Researcher: The target is a DUF1722 domain-containing protein from Streptococcus: MVEKSIKKQAEELWARYKYEVLSQSPKIYLEIRQYLKSDVVDLSEVHRLIEQARGMEENRQYVYTAMQHMWGYFKKVARPEEKRDFLFRLEQYAAGSVDKGTLIKALQDLLKHYPNTYLSNTSILKEDDE

The starting nanobody, numbered sequentially, is: DVQLQESGGGSVQAGGSLTLSCTASGLIGRPLADGWYRQAPGKERELIATIYLLGTTTYKDSVQGRFIITRDNTGDNTKSTVTLQMNRLKPEDTAVYYCNTLSEDTLRETWGQGTRVTVSS

Folding the sequences together gives this model.
């Protein structure tokens, strides 16, 4: 059995958490991306940076940014009414009328209608027993 | 790279008004959010106004109803201007004011150098 390289493992960890990190800190998001350009990486360093971002207080602008980016995967496949509905909810979030969970639910519903393997494993959209 | 330049700061008596401007230059993607922050001496920088990609504006409670953020995209195609109209200024509004933009395509936050606002008596 061929074991995955540490870099491959780090990239897989990153792919799972990148949008959660983006929603908390674009700075740490970019920092991890830059770190992973190296040929030699430490998996624990990637994990440390992910946990640093996860510990930050909610920032409305950063959440808005991450949600807009994930919406990009549906822009070309969603129906016109689905587009209008999502963008309306995004502006409601910006205005403070709805919480982050409303946007997460909207994206989860879109993912069910338009499956995307890249997003199906992303931590921020993961539906669990909670 | 995008550079931001604030202008319009200065000294004013309580009750007065000032208009701050933030001009972005360089290659600019669409902003996901533009914001005005302020930092009083000895305090942390705080977000006071945001204008989002589709035009929604938000304000911190302490400035709601007195400050107005607007975005002007009708001028030079290579530049954009974000404005903060500050009315009925109070001494507690004294701070260095910074504009900030979060770019859609680069995900980078860019900050201006700051402009000082002093509100006396």
């Amino acid at each position: 059995m061929v074991e995955k390289s540490i870099k491959k493992q780090a990239e897989e960890l990153w792919a799972r958490y990148k949008y959660e990190v983006l929603s908390q800190s674009p700075k740490i998001y970019l920092e991890i991306r830059q770190y992973l350009k190296s040929d030699v990486v430490d998996l624990s360093e990637v994990h440390r940076l992910i946990e640093q971002a996860r510990g930050m207080e909610e920032n409305r602008q950063y959440v808005y940014t991450a949600m807009q980016h994930m919406w990009g995967y549906f822009k070309k496949v969603a129906r016109p009414e689905e587009k209008r509905d999502f963008l309306f909810r995004l502006e409601q979030y910006a205005a403070g009328s709805v919480d982050k969970g409303t946007l997460i639910k909207a994206l989860q519903d879109l993912l069910k209608h338009y499956p995307n393997t890249y997003l199906s494993n992303t931590s921020i959209l993961k539906e669990d027993d909670e | 790279d995008v550079q931001l330049q604030e202008s319009g700061g200065g000294s004013v008596q309580a009750g007065g008004s000032l208009t701050l401007s933030c001009t972005a230059s360089g290659l600019i993607g669409r902003p996901l959010a533009d914001g005005w922050y302020r930092q009083a001496p000895g305090k942390e920088r705080e977000l006071i106004a945001t204008i989002y990609l589709l035009g929604t504006t938000t304000y911190k409670d302490s400035v709601q109803g007195r400050f107005i953020i607007t975005r002007d995209n009708t001028g030079d195609n290579t530049k954009s201007t974000v404005t903060l109209q500050m009315n009925r200024l109070k001494p507690e509004d004294t701070a260095v004011y910074y504009c900030n933009t979060l770019s859609e395509d680069t995900l980078r936050e860019t900050w201006g150098q700051g402009t000082r606002v002093t509100v006396s008596s």

Modeller: All structures and effects on binding here are computed predictions, not measurements.

Researcher: What does Y52→I in the binder's CDR2 do?

Modeller: It is expected to reduce affinity sharply. The tyrosine lies against target Q61, Y64 and A94, and with isoleucine no reliable complex emerges. A short, branched side chain probably cannot cover the same surface as a flat ring.

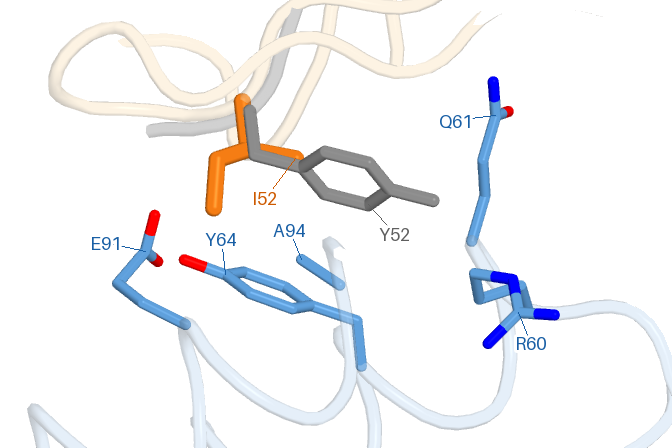
Y52→I overlaid on the earlier pose near target Q61, Y64 and A94, with the old side chain gray, the new one orange and target residues blue. Dashes in these pictures mark polar contacts in a single prediction; some don't hold up in repeat predictions, and the text doesn't count them.

Researcher: And L54→G, in the same loop?

Modeller: A large predicted loss. Leucine rests on target L87 and E91, whereas glycine offers a backbone hydrogen bond to target Y64. Binder Y37 gains a hydrogen bond to target Q61, but binder L32 leaves target Q68. In this setting, the new bonds apparently do not repay the lost packing.

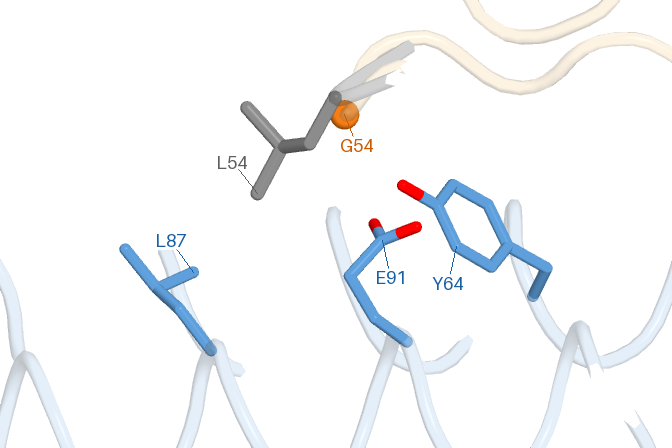
L54→G with target Y64, L87 and E91.

Researcher: What about Y52→F?

Modeller: That is expected to hurt. Phenylalanine keeps the contacts with target Q61, Y64 and A94 and adds R60, so they don't explain the loss. It fares better than isoleucine, which suggests the ring matters.

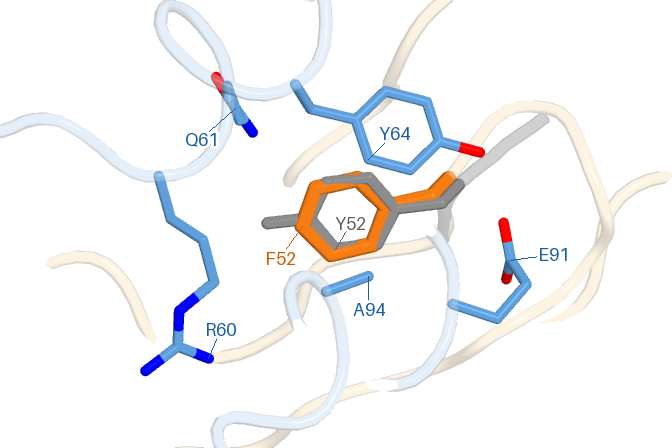
Y52→F with target R60, Q61, Y64 and A94.

Researcher: How does L32→F in CDR1 fare?

Modeller: Predicted affinity is essentially unchanged. Either side chain sits on target T65 and Q68, so the extra bulk seems tolerated but unrewarded. Around target Q61, binder Y37 gains a hydrogen bond and binder A33 loses contact. Leucine stays.

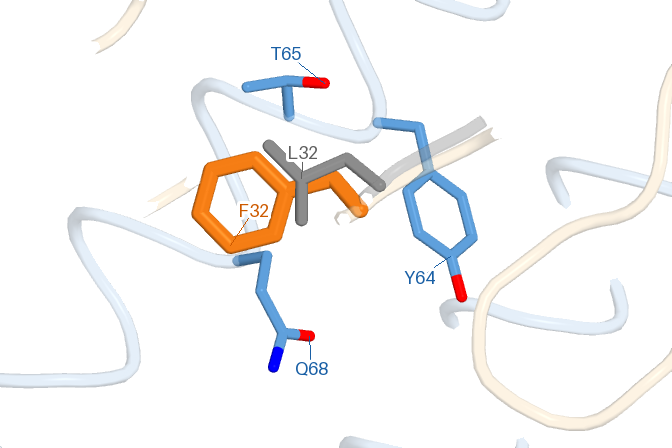
L32→F with target Y64, T65 and Q68.

Researcher: What happens with Y52→L/L53→I?

Modeller: The pair is expected to hurt badly, and the binder has no dependable placement. Binder L53 only grazes target Y64 and Q68, so I suspect the missing ring at 52, although this round cannot separate the substitutions.

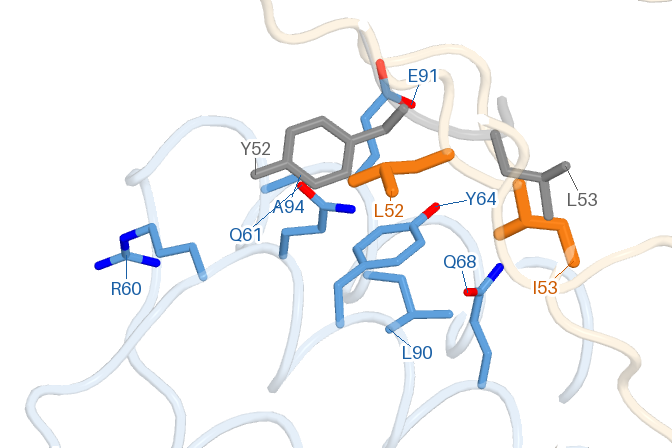
Y52→L/L53→I with target residues including Q61, Y64, Q68 and A94.

Researcher: And T50→D in CDR2?

Modeller: A large predicted loss, with no trustworthy pose. Threonine both hydrogen-bonds to target Q61 and packs against it. Aspartate lacks the hydroxyl donor and the methyl group, and its charge may be costly to bury.

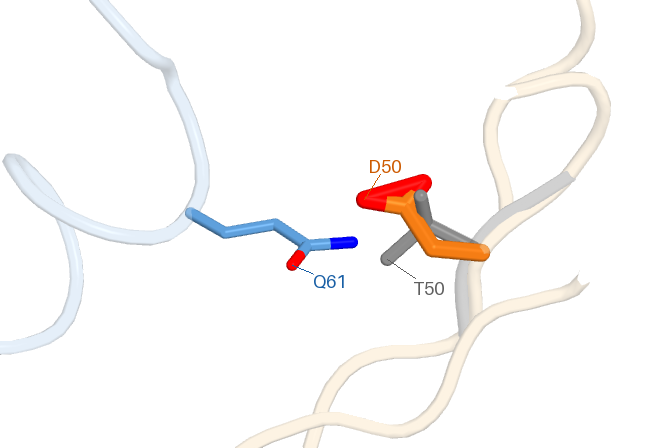
T50→D overlaid on the earlier pose beside target Q61.

Researcher: What does L102→V do in CDR3?

Modeller: It is expected to reduce affinity greatly. Leucine contacts target Y62 and T65, while the valine variant has no convincing bound arrangement. Valine is also hydrophobic, but may be too short to reach them.

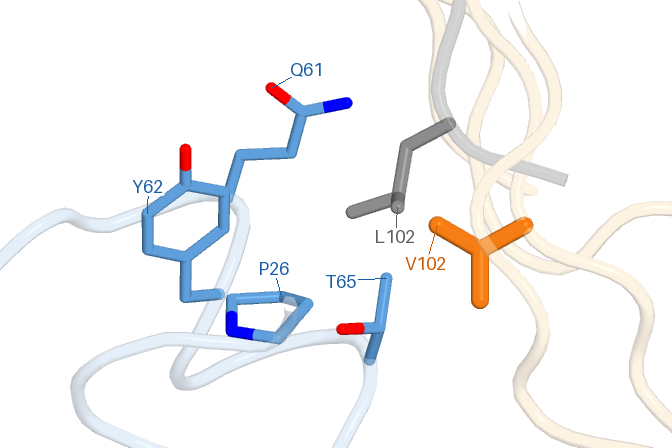
L102→V with target P26, Q61, Y62 and T65.

Researcher: And T58→I in CDR2?

Modeller: This is expected to hurt severely, leaving the pose uncertain. Threonine only brushes target A94 and A95, so its contacts hardly account for that. The starting design remains the running best.

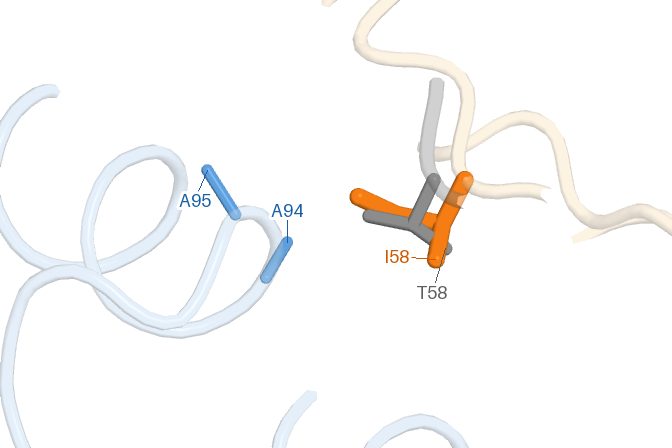
T58→I with target A94 and A95.

Researcher: What about Y52→F/L54→G together?

Modeller: A predicted gain, although each substitution alone is a predicted loss. F52 covers target R60, Q61, Y64 and A94. G54 gives up leucine's packing, but its backbone now hydrogen-bonds to target E91 as well as Y64, and binder Y37 bonds to target Q61. Perhaps removing both the hydroxyl and the leucine side chain lets the loop settle closer. The pair becomes the running best.

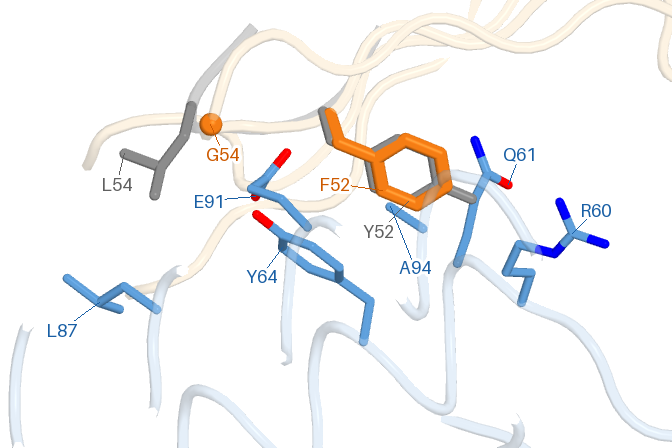
Y52→F/L54→G with target R60, Q61, Y64, L87, E91 and A94.

Researcher: On that design, what does L102→W do?

Modeller: It is expected to reduce affinity sharply. Leucine now lies against target P26 and T65, and tryptophan yields no reliable complex. Taken with valine, this suggests a space with a narrow size tolerance.

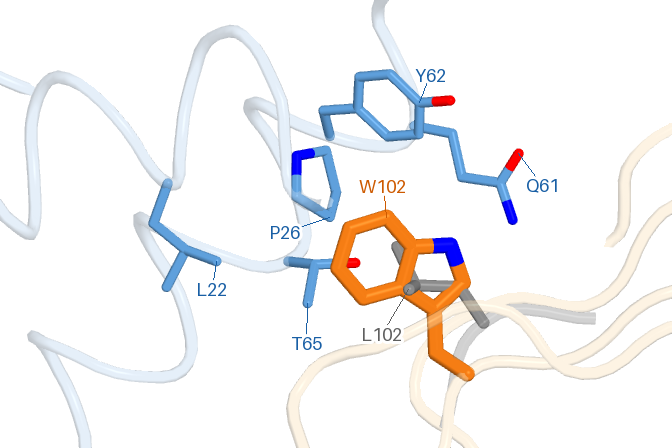
L102→W with target L22, P26, Q61, Y62 and T65.

Researcher: And D34→S/G54→L?

Modeller: A large predicted loss. Position 34, in CDR1, only skims target Q61 either way. Leucine regains its packing on target L87 and E91 but forfeits the backbone bonds to Y64 and E91. That fits F52 preferring glycine at 54, though serine may share the blame.

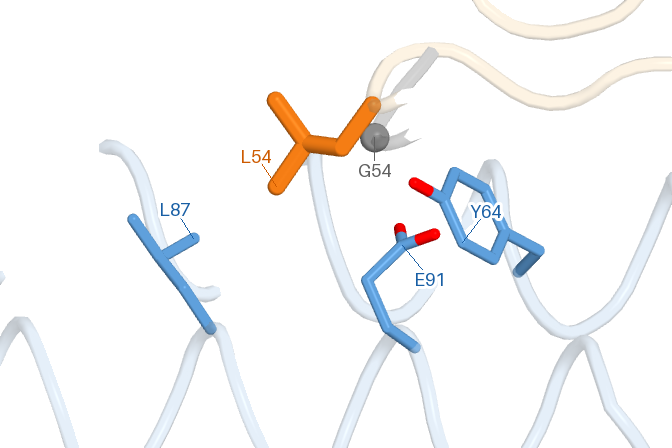
G54→L with target Y64, L87 and E91.

Researcher: How about L32→I/T106→D?

Modeller: Together they are expected to hurt. Isoleucine shifts from target T65 and Q68 to Y64 and T65, while aspartate in CDR3 loses threonine's faint touch on target L30. Binder Y37 also loses its bond to target Q61, and binder L102 leaves target P26. Either substitution could be responsible.

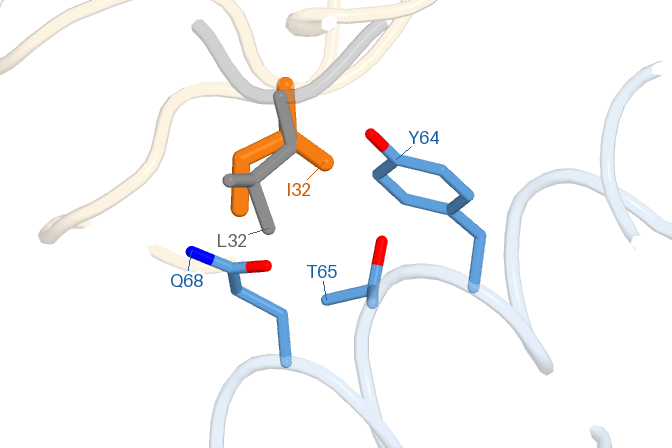
L32→I with target Y64, T65 and Q68.

Researcher: What comes of F52→L/T56→Q?

Modeller: A large predicted loss, without a credible pose. The ring at 52 goes, and so does a CDR2 threonine that hydrogen-bonds to target E91 through both backbone and side chain while resting on A94 and A95. Glutamine may be too long for that arrangement, but the effects cannot be separated.

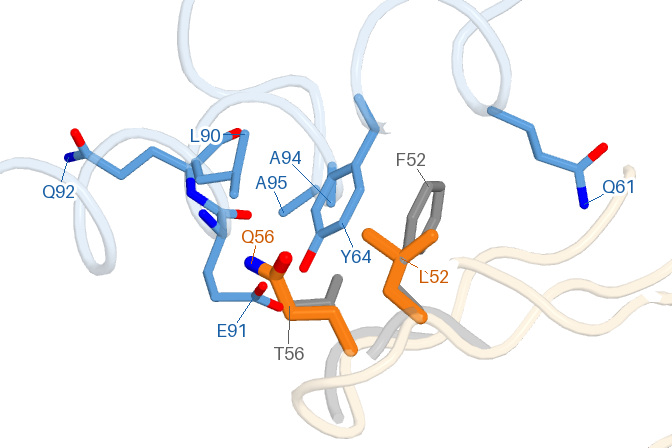
F52→L/T56→Q overlaid on the earlier pose near target Q61, Y64, E91, A94 and A95.

Researcher: And L53→K in CDR2?

Modeller: It is expected to enhance affinity and joins the running best. Lysine packs on target Y64 as leucine does, presumably through its hydrocarbon stem, with a charged tip that can face water. Binder L102 regains target Y62, while binder Y37 loses its bond to target Q61. No salt bridge appears, so the cause is unclear.

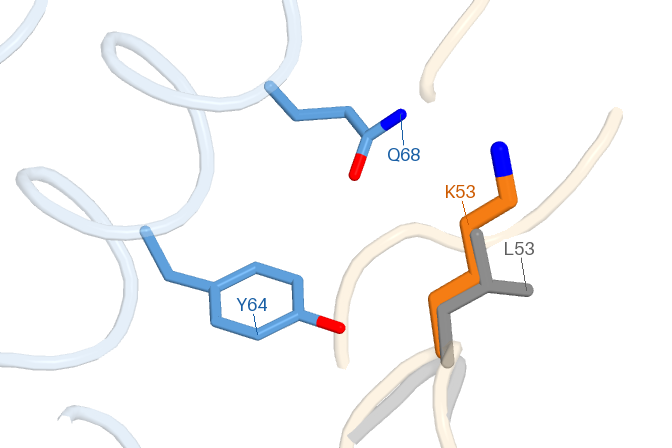
L53→K with target Y64 and Q68.

Researcher: What does T58→V do?

Modeller: It is expected to hurt. Valine grazes target A94 and A95, as threonine does, and also R60, which explains little. Since isoleucine is also a predicted loss here, the hydroxyl may matter, perhaps to the loop's shape or hydration.

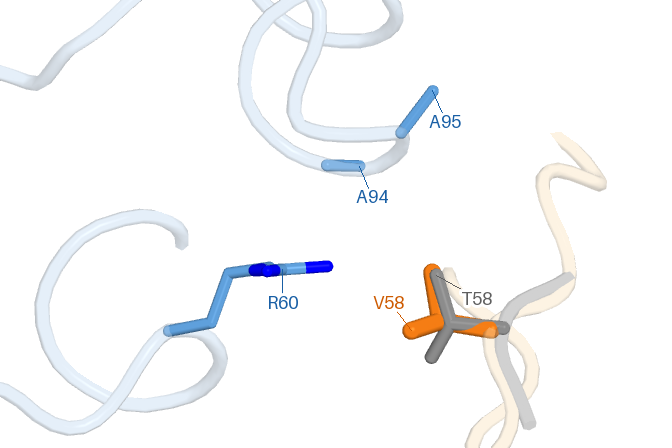
T58→V with target R60, A94 and A95.

Researcher: And L102→Y/R108→K in CDR3?

Modeller: A predicted loss. Tyrosine keeps leucine's contacts with target P26, Y62 and T65, but the shorter lysine scarcely reaches target L30, where arginine packs. Binder T50 also loses its hydrogen bond to target Q61. Crowding at 102 and looser contact at 108 are both plausible causes.

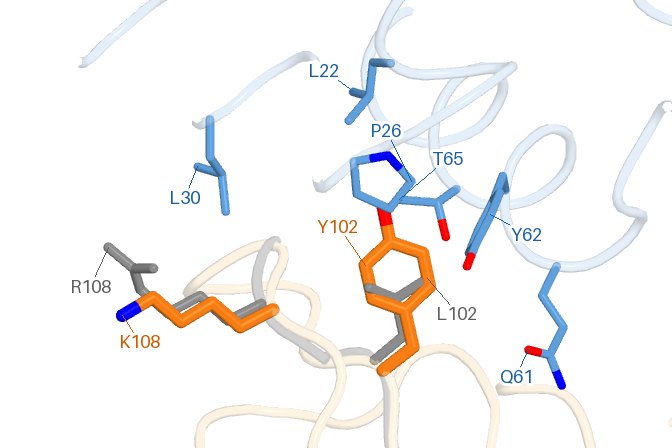
L102→Y/R108→K with target residues including P26, L30, Y62 and T65.

Researcher: What about A33→F in CDR1?

Modeller: That is expected to help, and it is kept. Alanine touches only target Q61, while phenylalanine extends to Y62, and binder Y37 bonds to Q61 again. Binder L102 loses target Y62 and binder L107 loses target H69, but the added aromatic packing seems to outweigh both.

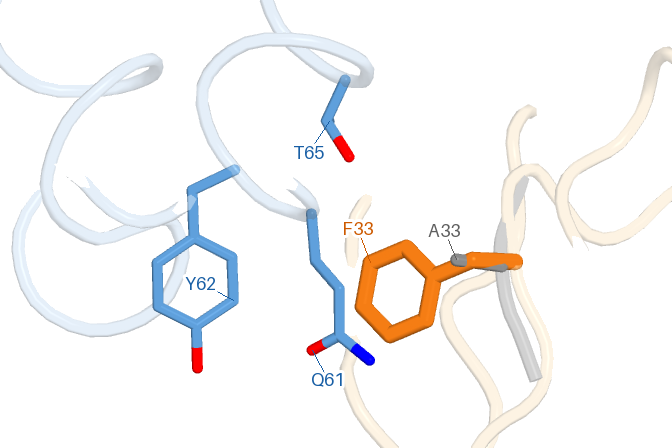
A33→F with target Q61, Y62 and T65.

Researcher: Which design is best overall?

Modeller: The one carrying A33→F/Y52→F/L53→K/L54→G, a large predicted gain over the start, with a confidently modelled interface: DVQLQESGGGSVQAGGSLTLSCTASGLIGRPLFDGWYRQAPGKERELIATIFKGGTTTYKDSVQGRFIITRDNTGDNTKSTVTLQMNRLKPEDTAVYYCNTLSEDTLRETWGQGTRVTVSS

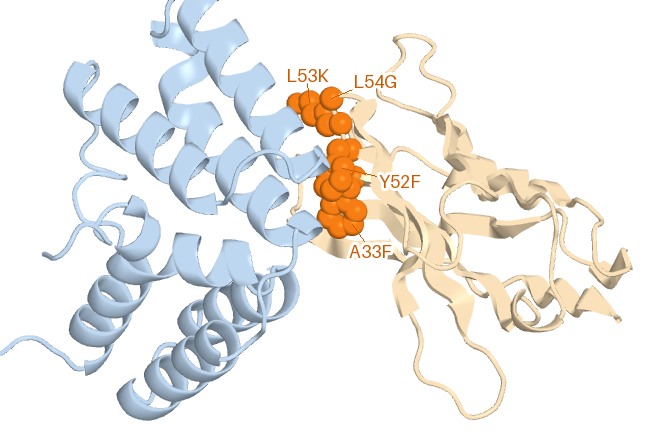
The final complex, with the target pale blue, the binder pale orange and side chains that differ from the start as orange spheres.

Researcher: So what does this target want from a binder?

Modeller: The predictions favor close coverage of the helical surface around target Q61, Y62, Y64 and T65. That means aromatic rings at binder 33 and 52, a small hydrogen-bonding threonine at 50, and leucine at 32 and 102, with phenylalanine tolerated at 32. Binder Y37 can bond to target Q61, though that bond comes and goes without tracking the outcomes.

In CDR2 they favor lysine at 53 and glycine at 54, the latter only alongside F52, with T56 holding target E91. In CDR3, L107 covers target L22 and Y29, R108 rests on L30, and E109 hydrogen-bonds to Y62, though none of these is varied alone.

They disfavor aliphatic residues at 52, aspartate at 50, valine or tryptophan at 102, and valine or isoleucine at 58. Neighboring substitutions are best judged together, since two predicted losses can combine into a predicted gain.